Biochemist: What are the two sequences?

Structural biologist: The target is a DsbA family protein from Streptomyces, possibly a single domain of it: MGRMSDTSPAHPEPVVLDIWCELQCPDCRSALDDVRALRARYGDRLEIRLRHFPLEKHKHSFAAAQAAEEAVDQGQGWPYIEAVLARTEELDRRGEAVLVDTARELGLDAEEFEVALIDGRHILIVDADQAEGKAIGVTGTPTYVIGGERLDGGKSQEGLRERIEEIADRLLAGAGA

The starting design is a 71-residue minibinder: MSRDDERRQALDRLPWLLRQLEAAGKRFGPYARDASGNPRDPEKLARIYERRAEFRAAAAERFEKYAEKLR

Folding the sequences together gives this model.
């Protein structure tokens, strides 16, 4: 009746990739190709998290971040984020109506999105992300953090995905997988 | 984070947070109707006010933390 002797198979924790983004940013839209490739390559071994960094110069950036949090609450965070990033020009012209229309098109509760933009439920989560981004030196979007290394994607640096993969592979190998 | 970094963050965030608190406090009436102008369900309207009260309480706590860093 003994316990398994002192060792269980290790369940590797996922490597975390944080991406500070805002949803009116064309460079964040362009980054989606890398996000999709990284997701395809690593699956559950890499957790890709969007961290909010709304820019005041983009009028709807803060509302879009709150809407993304509502989509997370409704179980469709990344599909919503990708759909809004595909519509950055339309979001700039039509504003918050695009955020609600996108939720409706995805089959989410669009009235709850309207309410979420009114009642302030997501404001402090967005504020905390932006404050953390500034504290670690984020000055523009997208900015990537993995393995303690900050990578500036706003300049579309050649080899960025390859560097992310190199760090991810090293961390996964170090976890004893 | 250094004490200077904390003060800079507080100076950056306090005006923005104050604007959000003011906006949350000034929006009277629009919550009674949806974007199409239809009256909202009274239970949903009550939930909106409850959540705004929760936001205001949480924001006040965050404001106090930022203000403390400026002393």
């Amino acid at each position: 009746m003994g316990r398994m002797s002192d060792t269980s198979p290790a369940h590797p924790e996922p490597v975390v990739l944080d991406i500070w983004c805002e949803l009116q940013c064309p460079d964040c839209r362009s980054a989606l190709d890398d996000v999709r490739a990284l997701r395809a390559r690593y699956g559950d071994r890499l957790e890709i998290r969007l961290r909010h960094f709304p820019l005041e110069k983009h009028k709807h950036s803060f509302a879009a971040a709150q809407a993304a949090e509502e989509a997370v609450d409704q179980g469709q965070g990344w599909p919503y984020i990708e759909a809004v990033l595909a519509r950055t020009e339309e979001l700039d012209r039509r504003g918050e109506a695009v955020l609600v229309d996108t939720a409706r098109e995805l089959g989410l509760d669009a009235e709850e999105f309207e309410v979420a933009l009114i009642d302030g439920r997501h404001i402090l989560i967005v504020d905390a992300d932006q404050a953390e981004g500034k504290a670690i030196g984020v000055t523009g979007t997208p900015t990537y953090v993995i393995g303690g290394e900050r990578l500036d994607g706003g300049k579309s640096q050649e080899g960025l995905r390859e560097r992310i993969e190199e760090i991810a592979d090293r961390l996964l190998a170090g976890a004893g997988a | 984070m250094s004490r200077d970094d904390e003060r800079r963050q507080a100076l950056d965030r306090l005006p923005w947070l104050l604007r959000q608190l003011e906006a949350a406090g000034k929006r009277f009436g629009p919550y009674a109707r949806d974007a199409s102008g239809n009256p909202r369900d009274p239970e949903k309207l009550a939930r909106i006010y409850e959540r705004r009260a929760e936001f205001r309480a949480a924001a006040a706590e965050r404001f106090e933390k930022y203000a403390e860093k400026l002393r």

Biochemist: Where does it sit?

Structural biologist: Its two helices lie on a mostly helical surface, where the target's hydrophobic Phe62, Val115, Ile118, Ile123 and Leu124 mingle with the acidic Glu56, Glu111, Glu112, Asp119 and Asp127. All the structures and binding changes here are computational predictions, not observations.

Biochemist: What happens in the first trial, Arg27Glu/Arg40Glu/Arg52Lys?

Structural biologist: The modelled interface deteriorates, so we keep the starting design. There, Arg27 in helix 1 grazes the target's Leu117 and Ile118, and the loop residue Arg40 forms a salt bridge with its Glu111. Arg52, in helix 2, hydrogen-bonds to the target's Ile118 backbone and rests against Asp119. The variant has no reliable pose. Reversing two charges beside an acidic surface plausibly causes repulsion, but the three mutations cannot be separated.

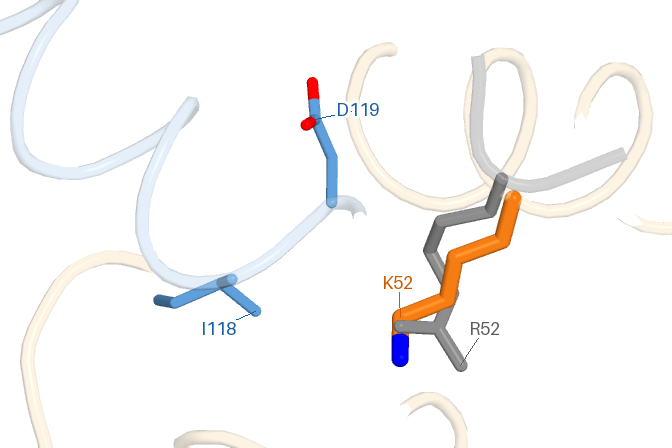
Binder mutation Arg52Lys near the target's Ile118 and Asp119, with the old side chain gray, the new one orange and target residues blue. Only one of the repeated predictions is pictured each time, with dashes for its possible hydrogen bonds; the text follows the consensus of the predictions, so the two can differ.

Biochemist: What about Arg13Asn, in helix 1?

Structural biologist: The modelled interface is essentially unchanged, and the mutation is not kept. Arg13 pairs with the target's Asp127 and hydrogen-bonds to Gln130, but also lies near its positive Lys134. Losing an attraction and a repulsion together may even out, though asparagine's placement is uncertain.

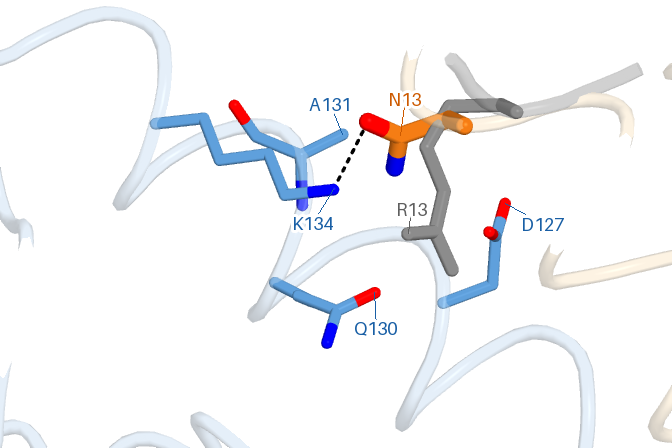
Binder mutation Arg13Asn beside the target's Asp127, Gln130, Ala131 and Lys134.

Biochemist: And Tyr31Phe/Lys44Ala, one on each helix?

Structural biologist: This pair makes the modelled interface deteriorate and is dropped. Tyr31 lies against the target's Ile118, while Lys44 touches its Glu111 and forms a salt bridge with Glu112. The variant removes a hydroxyl and a positive charge. Either loss could matter, and there is no trustworthy pose to consult.

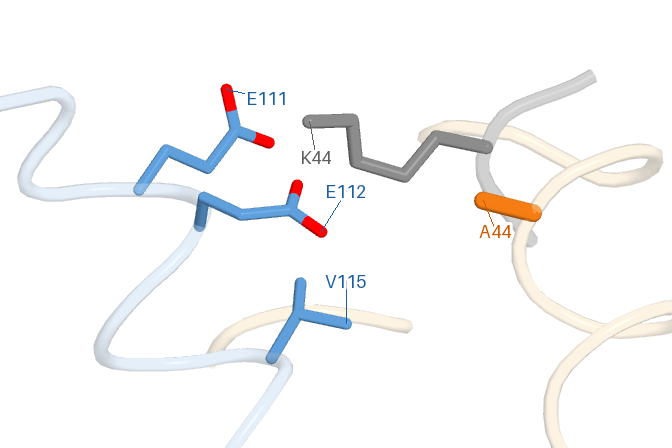
Binder mutation Lys44Ala, overlaid on the earlier pose, with the target's Glu111, Glu112 and Val115.

Biochemist: How does Ala24Met, in helix 1, fare?

Structural biologist: The modelled interface improves, making this the working design. Alanine has no consistent contact, whereas methionine reaches the target's Glu96 and Leu117. The long, flexible side chain probably fills unused space. Elsewhere, binder Leu17, Phe28 and Arg52 gain packing against the target's Ile123, Glu96 and Ile118 respectively, while Lys44 and Arg51 lose some.

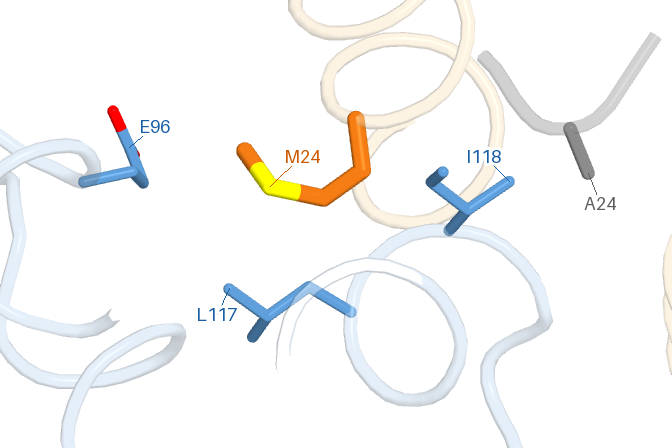
Binder mutation Ala24Met with the target's Glu96, Leu117 and Ile118, the old binder overlaid on the new pose.

Biochemist: Building on that, what does Trp16Ile/Ile48Val/Phe55Asn do?

Structural biologist: Again the modelled interface improves, and all three are carried forward. Ile16 keeps tryptophan's contact with the target's Phe62, and Val48, in helix 2, keeps isoleucine's with Val115. Further along that helix, Phe55 lies on the target's Ile123 and Leu124; Asn55 instead hydrogen-bonds to the Asp119 backbone and nestles against Asp119, Gly120 and Arg121.

The pose shifts too. Binder Asp12 gains a salt bridge with the target's Lys134, while Leu17 and Leu21 lose packing on its Ile123. Smaller side chains may let the helices settle differently, but no single mutation can take the credit.

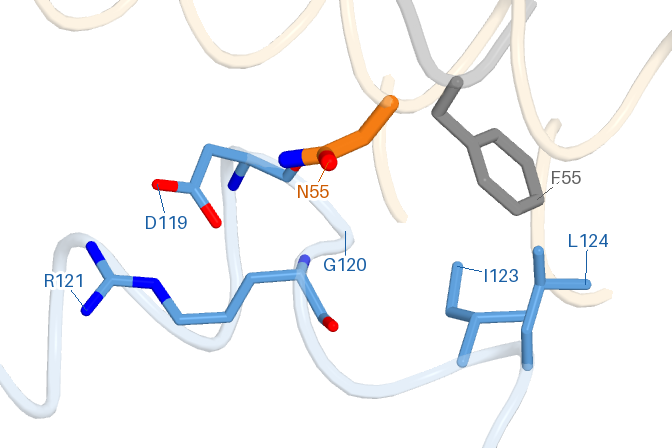
Binder mutation Phe55Asn with the target's Asp119, Gly120, Arg121, Ile123 and Leu124.

Biochemist: What comes of Arg52Leu?

Structural biologist: The modelled interface deteriorates, so Arg52 stays. Both side chains touch the target's Asp119, but leucine offers that acid no countercharge, which may explain the result. Farther away, binder Asp12 also loses its salt bridge and packing with the target's Lys134.

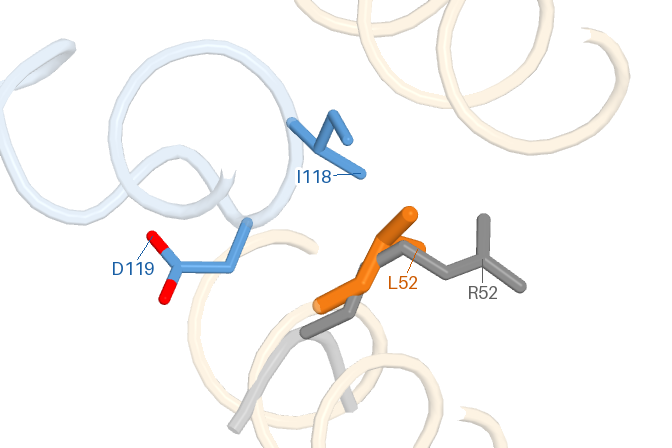
Binder mutation Arg52Leu beside the target's Ile118 and Asp119.

Biochemist: And Arg40Ala, in the loop?

Structural biologist: Here the modelled interface deteriorates sharply, and the working design stands. Arg40 now forms salt bridges with both Glu111 and Glu114 of the target. Alanine can make neither, and the variant lacks a dependable pose. Since this is the only mutation, the arginine looks like a major anchor.

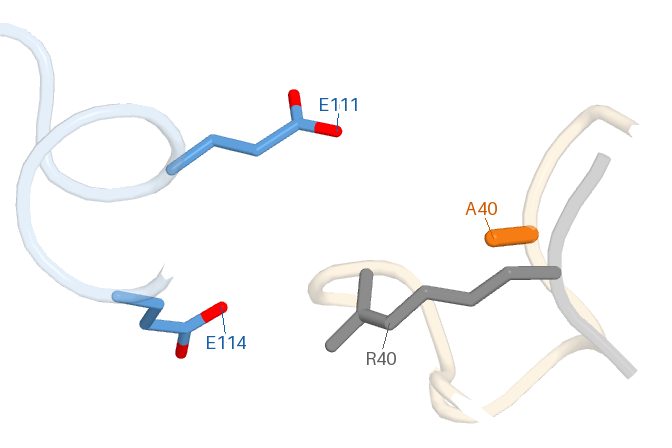
Binder mutation Arg40Ala with the target's Glu111 and Glu114.

Biochemist: What does Arg13Gln/Arg19Glu/Arg52Leu give?

Structural biologist: A large deterioration of the modelled interface, so none is kept. Arg13 pairs with the target's Asp127, Arg19 in the same helix pairs with its Glu56, and Arg52 touches its Asp119. The new geometry is uncertain. Arg52Leu alone costs less, so the other mutations appear to add something. Glu19 facing an acid is a plausible culprit, though it is not isolated.

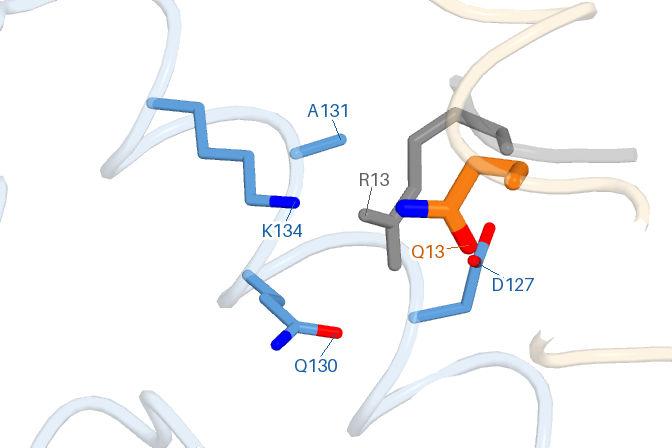
Binder mutation Arg13Gln, overlaid on the earlier pose, with the target's Asp127, Gln130, Ala131 and Lys134.

Biochemist: How about Val48Glu?

Structural biologist: The modelled interface deteriorates severely, and valine remains. It sits against the target's Val115, a hydrophobic contact that isoleucine also makes. Glutamate yields no convincing pose, probably because it brings a negative charge into a greasy spot surrounded by acids.

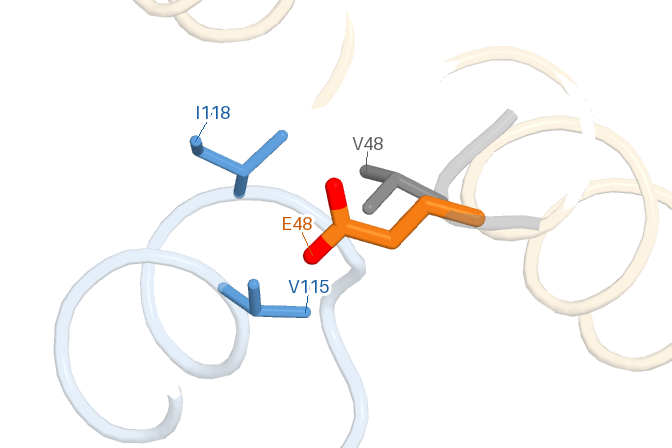
Binder mutation Val48Glu, overlaid on the earlier pose, with the target's Val115 and Ile118.

Biochemist: What is the result of Gln9Glu/Leu17Ile/Arg40Ala?

Structural biologist: It is set aside, as the modelled interface deteriorates greatly. In helix 1, Gln9 only brushes the target's Ala131, and Leu17 its Ile123 and Leu124. The variant cannot be placed reliably. Removing Arg40 and its salt bridges is already very costly alone, so this says little about the other two mutations.

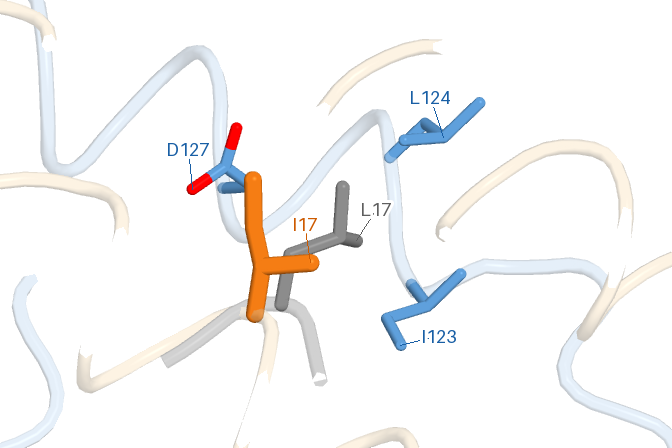
Binder mutation Leu17Ile near the target's Ile123, Leu124 and Asp127.

Biochemist: And Ala53Gln/Arg56Lys/Arg62Met, all in helix 2?

Structural biologist: The modelled interface improves, and all three join the working design. Binder positions 53 and 56 make no lasting target contact before or after. Met62 keeps arginine's packing on the target's Leu124 but gives up a salt bridge with Asp127. Methionine may suit that leucine better, yet the contacts do not really explain the gain or assign it to one mutation.

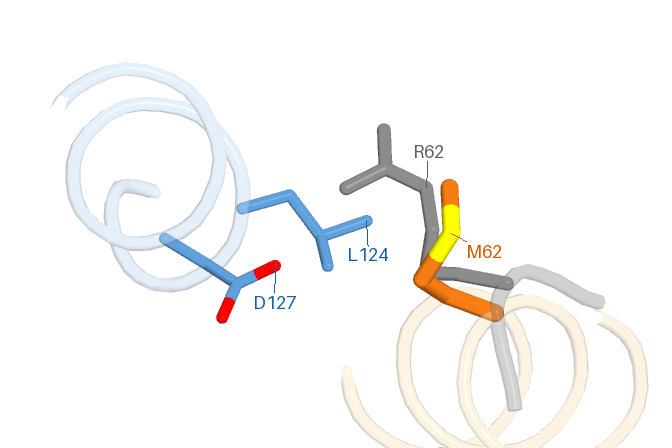
Binder mutation Arg62Met with the target's Leu124 and Asp127.

Biochemist: What does Arg13Gln do on its own?

Structural biologist: With it the modelled interface improves, so it is adopted. Arginine's salt bridge with the target's Asp127 gives way to glutamine's hydrogen bonds with Asp127, Gln130 and Lys134, and packing on Ala131 persists. A neutral amide can both donate and accept hydrogen bonds, which probably suits this mixed-charge patch and removes the repulsion from Lys134. Asparagine, which makes no difference in the starting design, may be too short to do as well.

Binder Gln9 and Tyr66 also gain packing, on the target's Ala131 and Asp127 respectively, although Asp12 loses its salt bridge and Arg27 its packing on the target's Glu96.

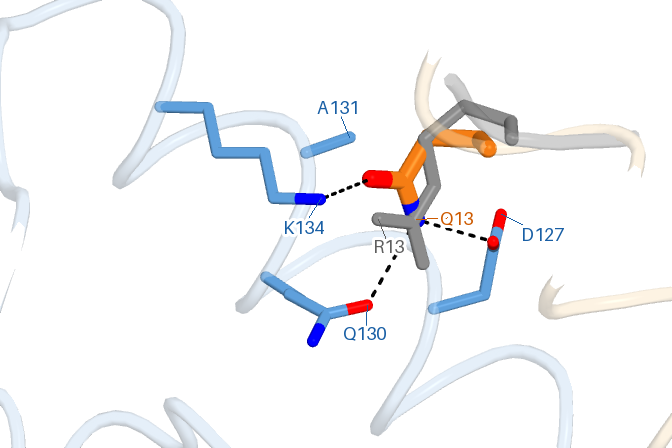
Binder mutation Arg13Gln with the target's Asp127, Gln130, Ala131 and Lys134.

Biochemist: How does Ala58Leu/Ala59Ile, in helix 2, turn out?

Structural biologist: Both are kept, because the modelled interface improves. Each alanine merely skims the target's Leu124. Leu58 does no more, but Ile59 packs against its Ile123 and Leu124, while binder Asn55 loses packing on the target's Asp119. Better coverage of the hydrophobic pair is the likely benefit, though the mutations are only seen together.

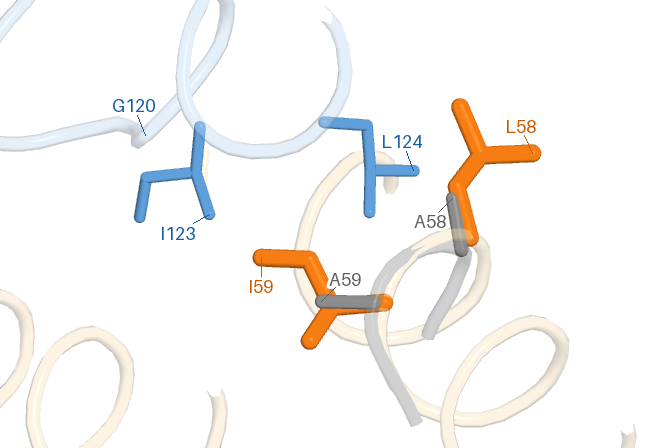
Binder mutations Ala58Leu and Ala59Ile with the target's Gly120, Ile123 and Leu124.

Biochemist: What about Leu17Phe/Gln20Lys/Val48Ile?

Structural biologist: The modelled interface deteriorates markedly, and the working design is retained. Phe17 presses on the target's Leu124 and Asp127, which leucine hardly reaches. In the same helix, Lys20 keeps glutamine's packing on the target's Phe62 and Ile123 but trades a hydrogen bond with its Gln66 for a salt bridge with Asp127. Ile48 touches the target's Ile118 as well as Val115.

Meanwhile, binder Gln13 loses its hydrogen bond to Asp127, and Gln9 and Asp12 lose packing. Crowding around the target's Asp127 may disturb helix 1, so added contacts need not mean a better fit.

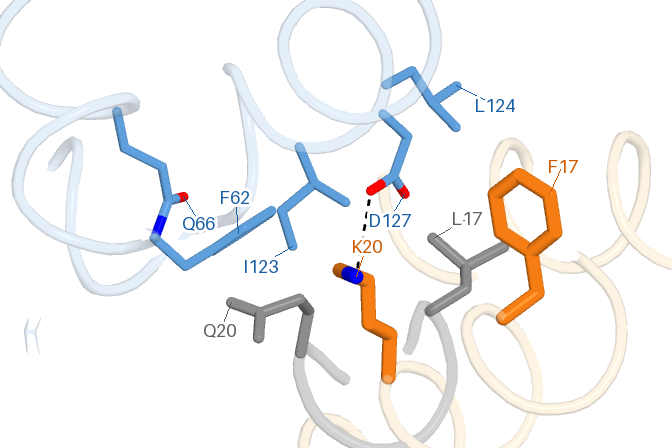
Binder mutations Leu17Phe and Gln20Lys with the target's Phe62, Gln66, Ile123, Leu124 and Asp127.

Biochemist: And Leu21Ile, in helix 1?

Structural biologist: The modelled interface stays about the same, and leucine is left in place. Neither side chain makes a persistent target contact, which fits the lack of effect.

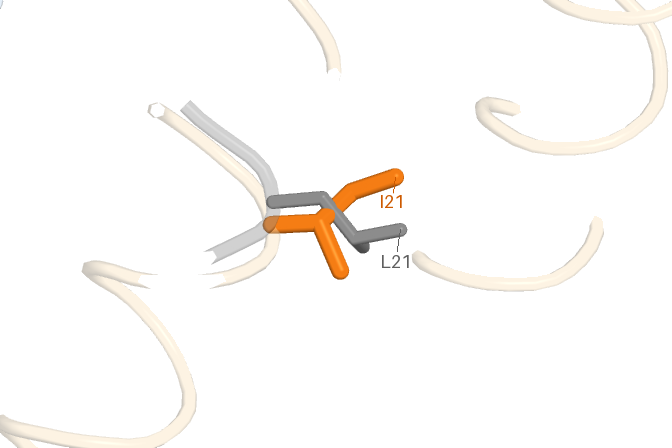
Binder mutation Leu21Ile, with no target residue close enough to draw.

Biochemist: Which design is best overall?

Structural biologist: The working design completed by Ala58Leu/Ala59Ile. Its modelled interface is greatly improved over the start and is predicted with confidence. Its sequence is: MSRDDERRQALDQLPILLRQLEAMGKRFGPYARDASGNPRDPEKLARVYERRQENKALIAEMFEKYAEKLR

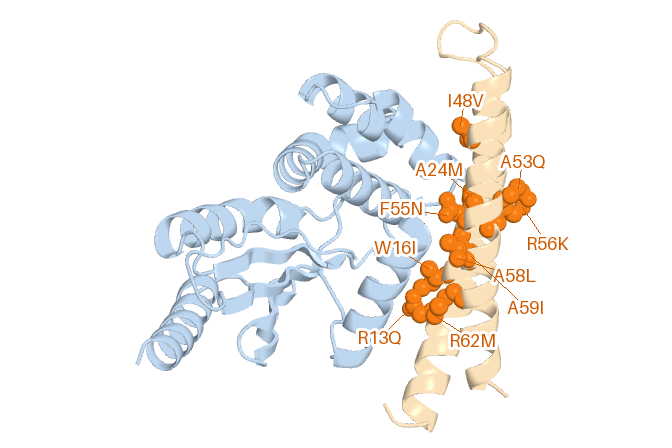
The final complex, with the target pale blue, the binder pale orange and side chains that differ from the start as orange spheres.

Biochemist: So what does this target want from a binder?

Structural biologist: The predictions favor positive side chains facing its acids, most clearly binder Arg40 against the target's Glu111 and Glu114, and Arg52 beside Asp119. Binder Arg19, Arg27, Lys44 and Arg51 add salt bridges, though none is examined alone.

They also favor fitted hydrophobic side chains: binder Val48 on the target's Val115, Met24 finally settled against its Asp119, Gly120 and Ile123, and, with less direct evidence, Ile16 on Phe62 and Ile59 and Met62 on Leu124. Where the target mixes charges, at Asp127 and Lys134, glutamine is preferred at binder position 13. Gln20 and Asn55 supply further hydrogen bonds.

The predictions argue against removing Arg40, putting leucine at binder position 52 or glutamate at 48 and, more tentatively, against placing acids opposite the target's acids or crowding its Asp127.